The target is a bacterial TrkA C-terminal domain-containing protein, possibly just one domain of it. Its binding site spans several strands and neighbouring loops, mixing aliphatic side chains with polar ones such as serine and glutamine.

Target sequence: ERVAADQLQVTISPRSQMHGVEVGELRLPRGASVSLVIRDGHTLVPEARTALRHGDDLVVVTPRKQREATERRLRQVSEVGRLAGWLDD

Starting minibinder, 93 residues: SKKKFTVTLPDSVKISFKVIIALFLSIVKVLKAGDDDDDFSVQLISKDGSYSPEVTITYDEENNGYTMILKDKNGKTQTLTEKEARKYLKENQ

A model of the two together, with the target as the first chain:
């Protein structure tokens, strides 16, 4: 209740355009990050160059105030890939 | 008084030192994005009922950064700075 942070869990579906996108290319709002990637039953701590794959589960930590923006950004990248936001705002 | 966070982890995640450190660094990013200087206590919850150590995150003026204090079920403490935490992940990945 007094939490300044929120957690999100995202599963990268087969239709997601996130496949092949590097974690740093997500360009999440300030303060948000991908904390963990769960892949094939293993827990990975990603780096900026870690490429995401279909079937990954992401644990994302975000400032509470940025939760909606973080969700919107994740949805945008899932729909159009690493260039989300370059052509549209 | 201290503010408390609860982080619920997916069933497939075992709570390990690596996981705790990754979450610590993520929470530090949240804290640095705001102007909050309060101390925080973080509780990790696994849906499978595995042990969740008590984690405290406090700002350390001498290091100009955050420090993690981890207390196990026996009351033994372990302290890591941001620099030590990043070094651990680099060496253990």
């Amino acid at each position: 209740e007094r939490v300044a942070a929120d957690q999100l869990q995202v599963t990268i579906s087969p239709r997601s355009q996130m496949h092949g996108v590097e974690v740093g290319e997500l360009r999440l709002p300030r303060g948000a990050s991908v904390s963990l990637v769960i892949r094939d039953g293993h827990t990975l701590v990603p780096e900026a160059r870690t490429a995401l794959r279909h079937g990954d589960d992401l644990v994302v930590v975000t400032p509470r105030k940025q939760r909606e923006a973080t969700e919107r950004r994740l949805r945008q990248v899932s729909e159009v890939g690493r260039l989300a936001g370059w052509l549209d705002d | 008084s201290k503010k408390k966070f609860t982080v619920t982890l997916p069933d497939s995640v075992k709570i390990s030192f690596k996981v705790i450190i990754a979450l610590f660094l993520s929470i530090v990013k949240v804290l640095k994005a705001g102007d909050d200087d309060d101390d925080f206590s973080v509780q990790l919850i696994s849906k499978d009922g595995s042990y969740s150590p008590e984690v405290t995150i406090t700002y350390d003026e001498e290091n100009n950064g955050y420090t993690m204090i981890l207390k196990d079920k026996n009351g033994k403490t372990q302290t890591l700075t941001e620099k030590e935490a990043r070094k651990y992940l680099k060496e253990n990945q």

All structures and binding effects described here were computed, not measured.

At the start, the binder's first strand lay against target Ala5 and Gln7, and the following loop reached target Gln9, Ile38 and Val59. Its first helix ran from target Val45 to Arg30, with binder Ser26 hydrogen bonding to target Ser33 and Ser35. Each round mutated only the binder, starting from the best design so far.

In round 1, Ser1Gln, Lys18Arg and Ala22Thr likely made a looser binder, by prediction. Binder Arg18 added a hydrogen bond to the backbone of target Thr43, and the branched Thr22 spread from target Val45 onto Ser35 and Leu36. However, binder Ser26 lost its bond to target Ser33, so the extra bulk may have disturbed the helix's seating.

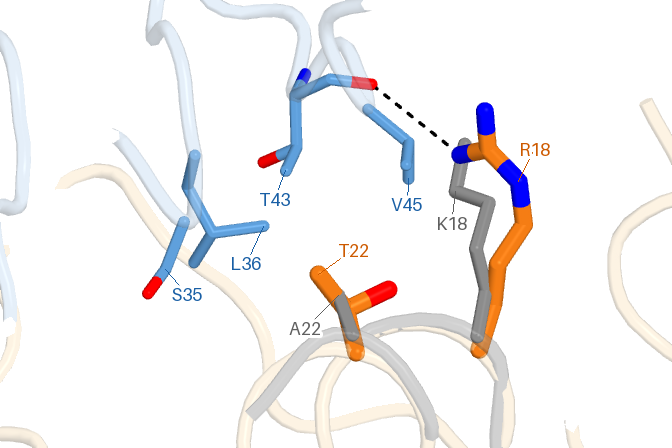
Ala22Thr and Lys18Arg, with old side chains gray, new ones orange, and target Ser35, Leu36, Thr43 and Val45 blue. Each close-up shows one of several predicted models, with close polar atoms joined by dashes; a bond that most other predictions lack is treated as absent in the text.

Predicted binding after round 2's Phe5Met, Lys29Pro and Ile45Thr was reduced, tentatively. The flexible methionine reached beyond target Ala5 to Val3, Asp6, Gln7 and Val61, but binder Pro29 only grazed target Gly31, where lysine had packed. Proline lacks the backbone hydrogen a helix needs, which may have outweighed the new packing.

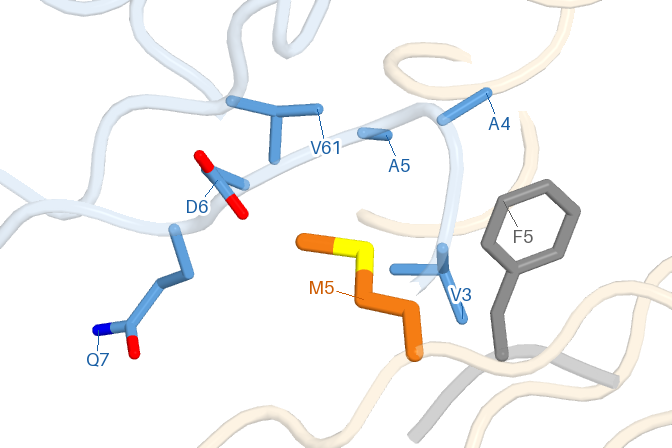
Phe5Met beside target Val3, Ala5, Asp6, Gln7 and Val61.

Round 3 introduced Lys4Ile, Val7Asn, Val30Phe and Leu89Val, and what came out was a steep decline in predicted binding. Binder Asn7 gained a hydrogen bond to target Gln7, while position 30 traded target Thr62 for Ala4. An aromatic ring was possibly too large for the space valine had occupied.

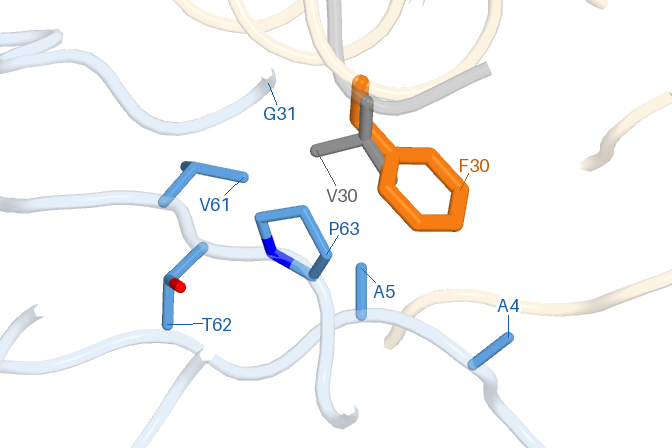
Val30Phe among target Ala4, Ala5, Thr62 and Pro63.

Consider round 4's Phe5Arg, Leu9Tyr, Lys18Ala and Ser26Thr. They badly hurt predicted binding. The binder could not be placed reliably, so its new contacts were unknown. Putting a charge where phenylalanine had met the nonpolar target Ala5 was one plausible cost.

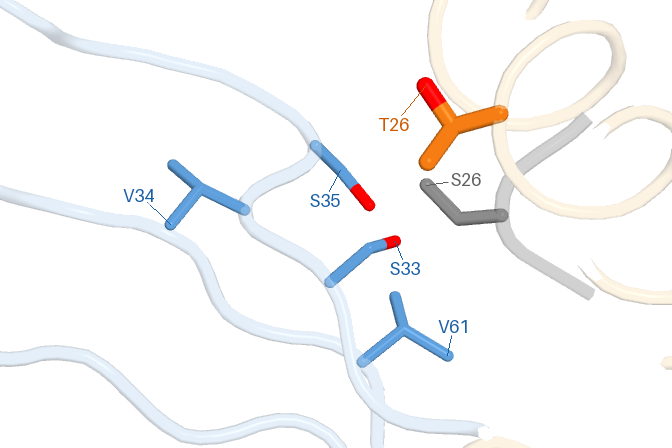
Ser26Thr with target Ser33, Ser35 and Val61.

Benchmarked against the starting design, round 5's Phe5Gly, Leu9Met, Ser26Asn and Ala33Gly variant ranked far lower for predicted binding. Again no trustworthy arrangement emerged. The glycines removed side chains that had rested on target Ala5 and Arg30, and may also have loosened the binder's strand and helix.

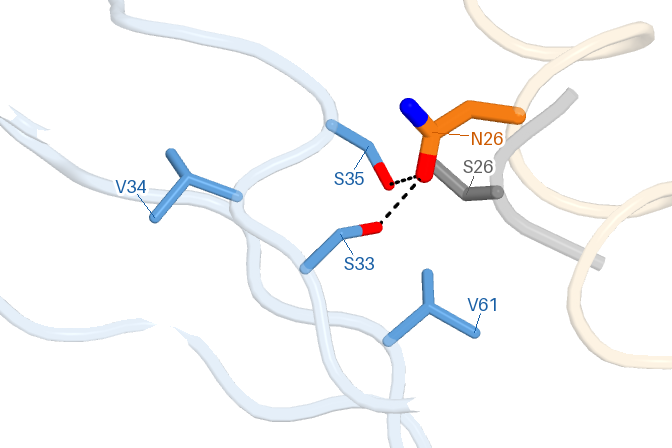
Ser26Asn with target Ser33, Ser35 and Val61.

The outcome of Phe5Met, Val7Ile, Gly34Ala and Thr56Leu in round 6 was a more stable predicted complex. Binder position 5 moved from target Ala5 to Val3, which the new methyl group of binder Ala34 also reached. Binder Ile7 touched the target only lightly, and Leu56 made no lasting contact. Binder Lys32 and Ala33 gained backbone hydrogen bonds to target Arg30, while binder Thr8 lost its bond to target Gln7. Nonpolar cover for target Val3 may have helped, though no mutation could be credited alone. All four were carried forward.

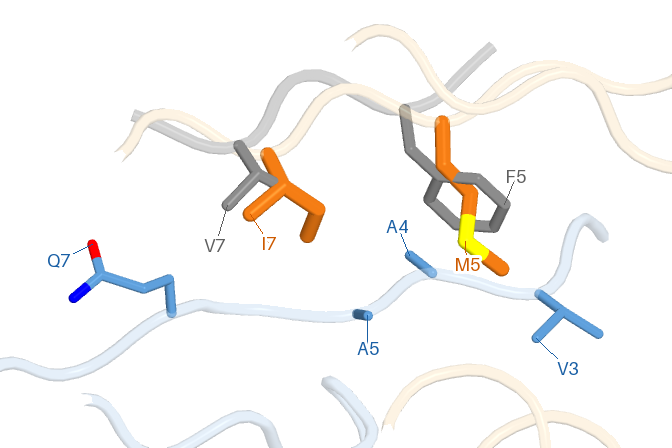
Phe5Met and Val7Ile near target Val3, Ala5 and Gln7.

In round 7, Ser12Asn, Lys29Leu and Ala33Ile were predicted to make a much looser binder than the best design so far. The new helix residues still met target Gly31 and Arg30, but the binder shifted, losing its backbone bonds to target Arg30 and its bond to target Ser33.

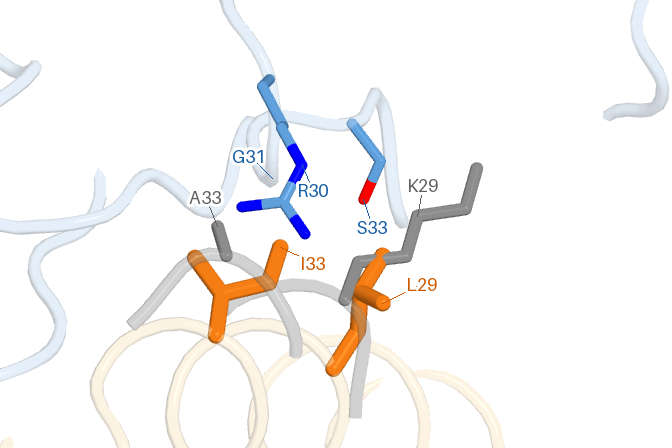
Ala33Ile and Lys29Leu beside target Arg30, Gly31 and Ser33.

Modelled binding after round 8's Met5Trp, Lys18Trp, Ser26Thr and Lys29His was sharply reduced, tentatively. Both tryptophans touched more of the target than their predecessors. Yet binder Thr26 kept the hydrogen bond to target Ser35 without the one to Ser33, and the backbone bonds to target Arg30 disappeared. Broader contact evidently did not ensure a better fit.

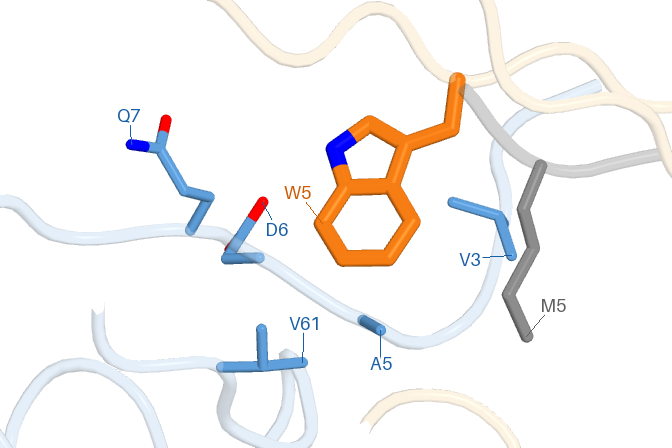
Met5Trp against target Val3, Ala5, Asp6, Gln7 and Val61.

Introducing Lys32Glu, Ala33Val and Phe40Ile in round 9 gave no real shift in predicted binding. Binder Glu32 let go of target Arg30, Val33 packed against target Arg30 and Gly31, and Ile40 preserved the contact with target Val3. New contacts with target Glu1 may have offset the lost hydrogen bonds. These mutations were not kept.

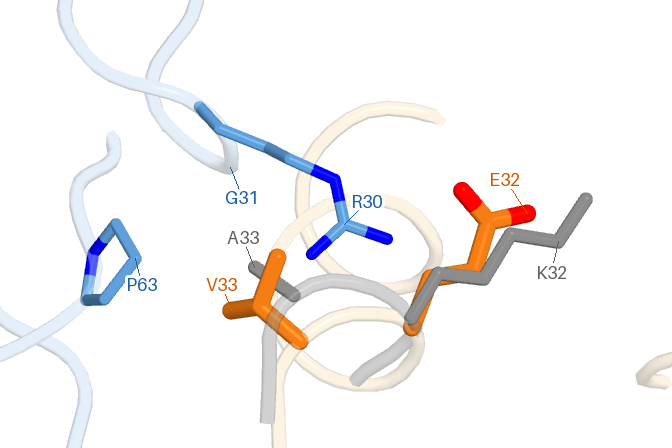
Ala33Val and Lys32Glu near target Arg30, Gly31 and Pro63.

Take round 10's Ser12Met, Val19His, Ser26Tyr and Lys32Glu. They greatly harmed predicted binding, and no dependable placement was found. Tyrosine may have been too large for the serine's position, and histidine too polar to replace valine against target Leu36.

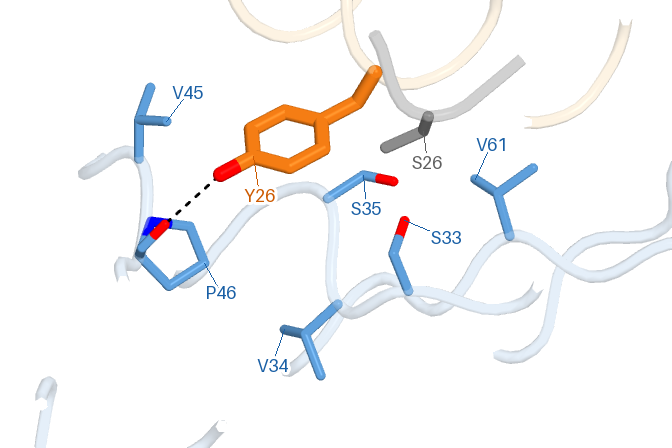
Ser26Tyr with target Ser33, Ser35, Val45 and Val61.

Compared with the best design so far, round 11's Ala22Arg, Leu23Gln and Ala33Leu variant ranked far lower for computed binding. Its position on the target was uncertain. Binder Ala22 had sat against target Val45, a nonpolar spot probably ill suited to a long, charged arginine.

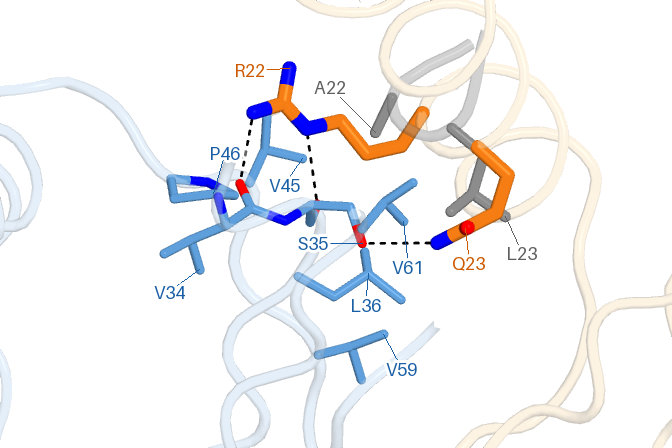
Ala22Arg and Leu23Gln with target Ser35, Leu36, Val45 and Val61.

The result of Pro10Leu, Ala33Gln and Leu89Val in round 12 was a less stable modelled complex. Binder Leu10 kept target Gln9 but exchanged the nonpolar Val59 for the charged Asp57, presumably a poorer partner. Binder Gln33 lay against target Arg30 and Gly31, but the backbone bonds to that arginine were lost.

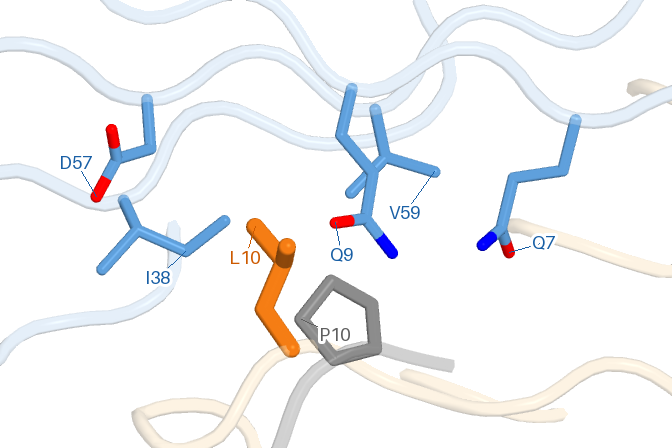
Pro10Leu near target Gln9, Asp57 and Val59.

In round 13, Val13Gln, Lys18Arg, Val19Ile and Lys32Glu likely loosened binding, according to the prediction. Binder Val13 had nestled against target Leu36 and Ile38, whereas the polar glutamine found no steady partner. Although binder Ile19 added target Thr43, the binder moved and its Pro10 left target Gln9 and Val59. This suggested that the loop relied on nonpolar packing.

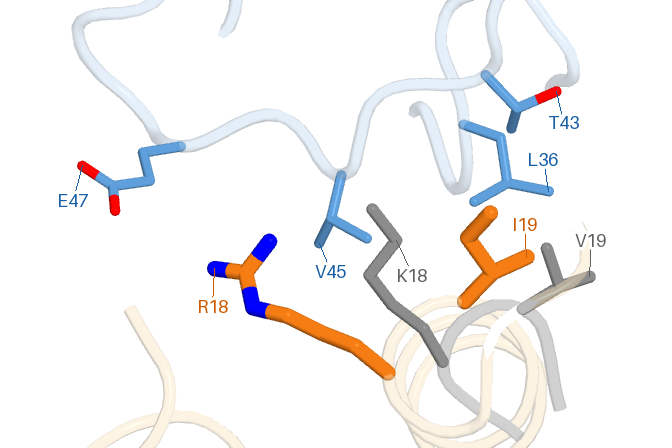
Val19Ile and Lys18Arg beside target Leu36, Thr43 and Val45.

Predicted binding after round 14's Val30Ala, Ser41Leu and Ser46Thr was improved, tentatively. Binder Ala30 gave up target Ala5, kept Pro63, added Thr62 and formed a backbone-to-backbone hydrogen bond with target Gly31. The smaller side chain may have let the helix settle closer. Binder Thr8 also regained its bond to target Gln7. The other two mutations made no steady target contact but could have acted through the fold. All three were carried forward.

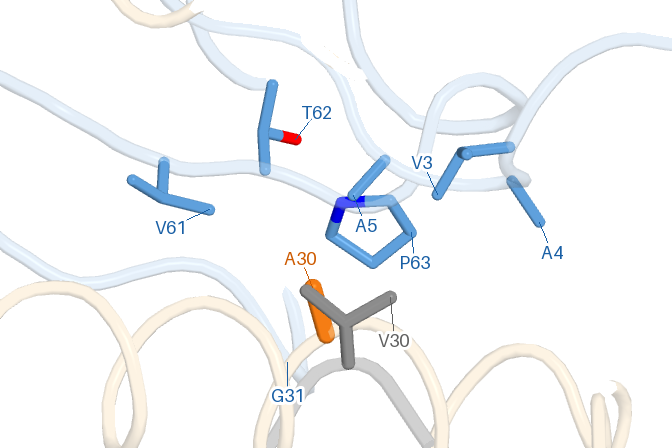
Val30Ala among target Ala5, Gly31, Thr62 and Pro63.

Round 15 brought in Ile7Val, Ser12Gly, Phe40Val and Tyr51Glu, and predicted binding hardly moved. Binder Val7 and Val40 still reached target Gln7 and Val3, respectively, so smaller nonpolar side chains seemed sufficient there. The round 14 design remained the best so far.

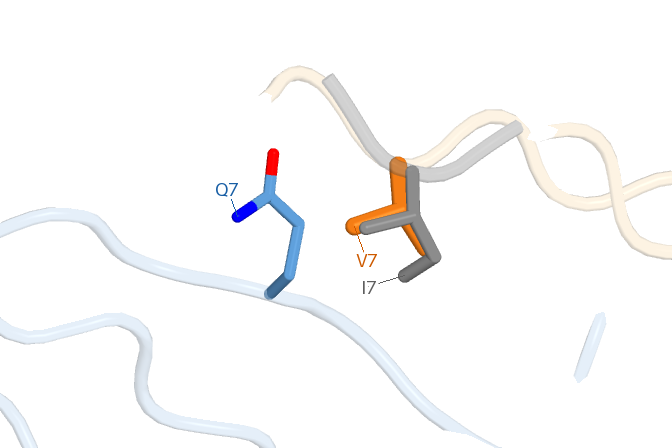
Ile7Val beside target Gln7.

Turn to round 16's Lys4Arg, Leu9His, Leu31Phe and Leu89Phe. They severely hurt predicted binding. Binder position 9 moved from target Val59 to Ile38, which binder Val13 no longer touched. Position 31 moved from target Ala4 to Val3 and Ala5. A polar histidine among aliphatic residues may have been part of the cost.

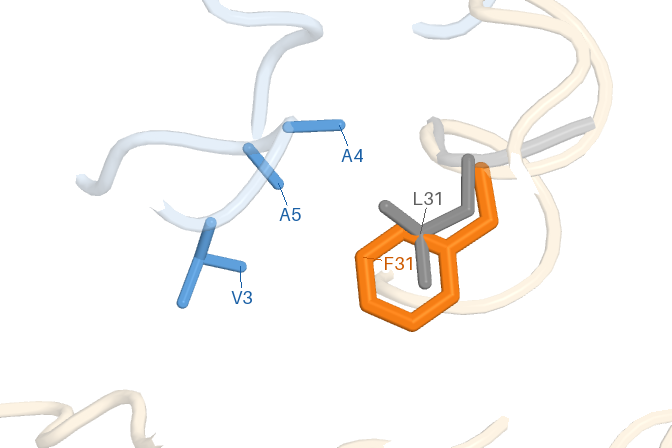
Leu31Phe near target Val3, Ala4 and Ala5.

Set against the best design so far, round 17's Met5Leu, Pro10Met and Ala30Ile variant ranked far lower for predicted binding. Binder Leu5 lost methionine's hold on target Val3, Ala5 and Asp6, and Met10 lost proline's contact with target Ile38. Binder Ile30 packed more widely but lacked the bond to target Gly31, perhaps because its bulk held the backbones apart.

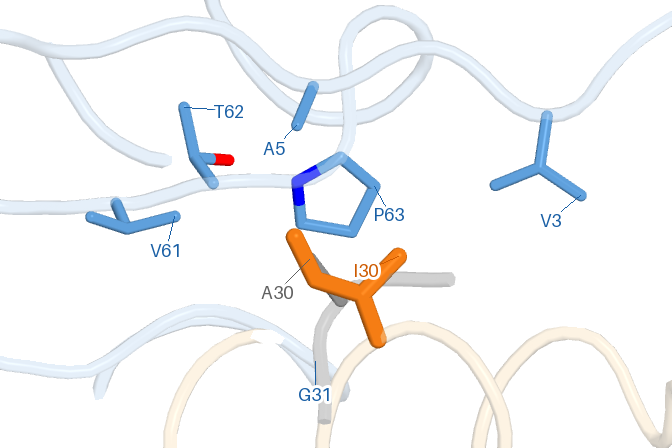
Ala30Ile among target Ala5, Gly31, Val61, Thr62 and Pro63.

The outcome of Lys18Glu, Ala22Asp, Ala30Gly and Leu89Ile in round 18 was a strongly destabilized predicted complex. The binder shifted, with its Glu18 leaving target Val45 and its Asp22 placing a charge against that valine. Binder Gly30 merely brushed target Gly31, suggesting that alanine's methyl had been useful against target Thr62 and Pro63.

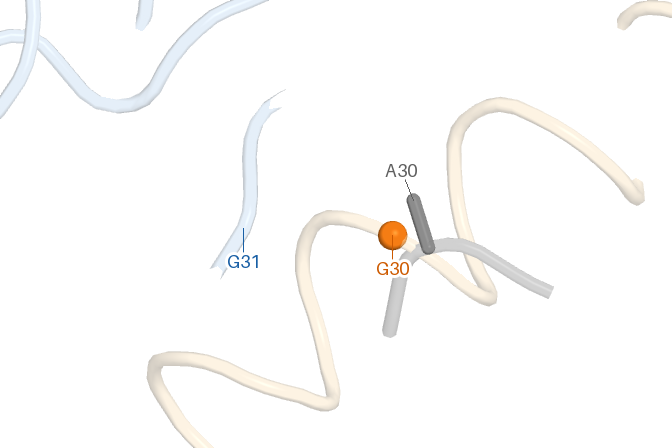
Ala30Gly near target Gly31, with the old binder laid onto the new pose.

The best design overall came from round 14 and ranked far above the start for predicted binding, with a confidently modelled interface. It carried Phe5Met, Val7Ile, Val30Ala, Gly34Ala, Ser41Leu, Ser46Thr and Thr56Leu.

Final sequence: SKKKMTITLPDSVKISFKVIIALFLSIVKALKAADDDDDFLVQLITKDGSYSPEVLITYDEENNGYTMILKDKNGKTQTLTEKEARKYLKENQ

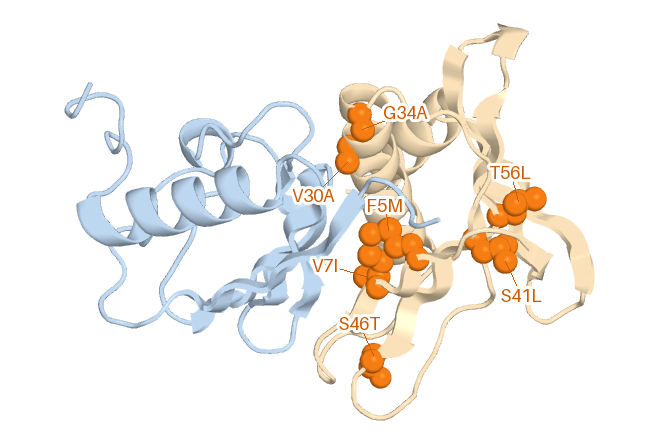
The whole final complex, with the target pale blue, the binder pale orange and side chains that differ from the start as orange spheres.

Because mutations always came in groups, the preferences at single positions remained inferences. Along the binder's first helix, the predictions favored small residues: Ala22 against target Val45, Ser26 hydrogen bonding to target Ser35, and Ala30 against target Gly31, Thr62 and Pro63. Binder Lys18 and Ala33 flanked these, on target Val45 and Arg30, with valine also tolerated at position 33.

Along the binder's first strand and loop, they favored Met5 across target Val3, Ala5 and Asp6, backbone bonds from Thr8 to target Gln7 and Gln9, and nonpolar Leu9, Pro10 and Val13 over target Val59 and Ile38. Binder positions 7 and 40 accepted smaller nonpolar residues. The predictions disfavored designs that replaced binder Leu9, Pro10, Lys18 or Ser26, put bulk or charge at position 22, placed proline within the first helix, or gave position 30 either a large side chain or none.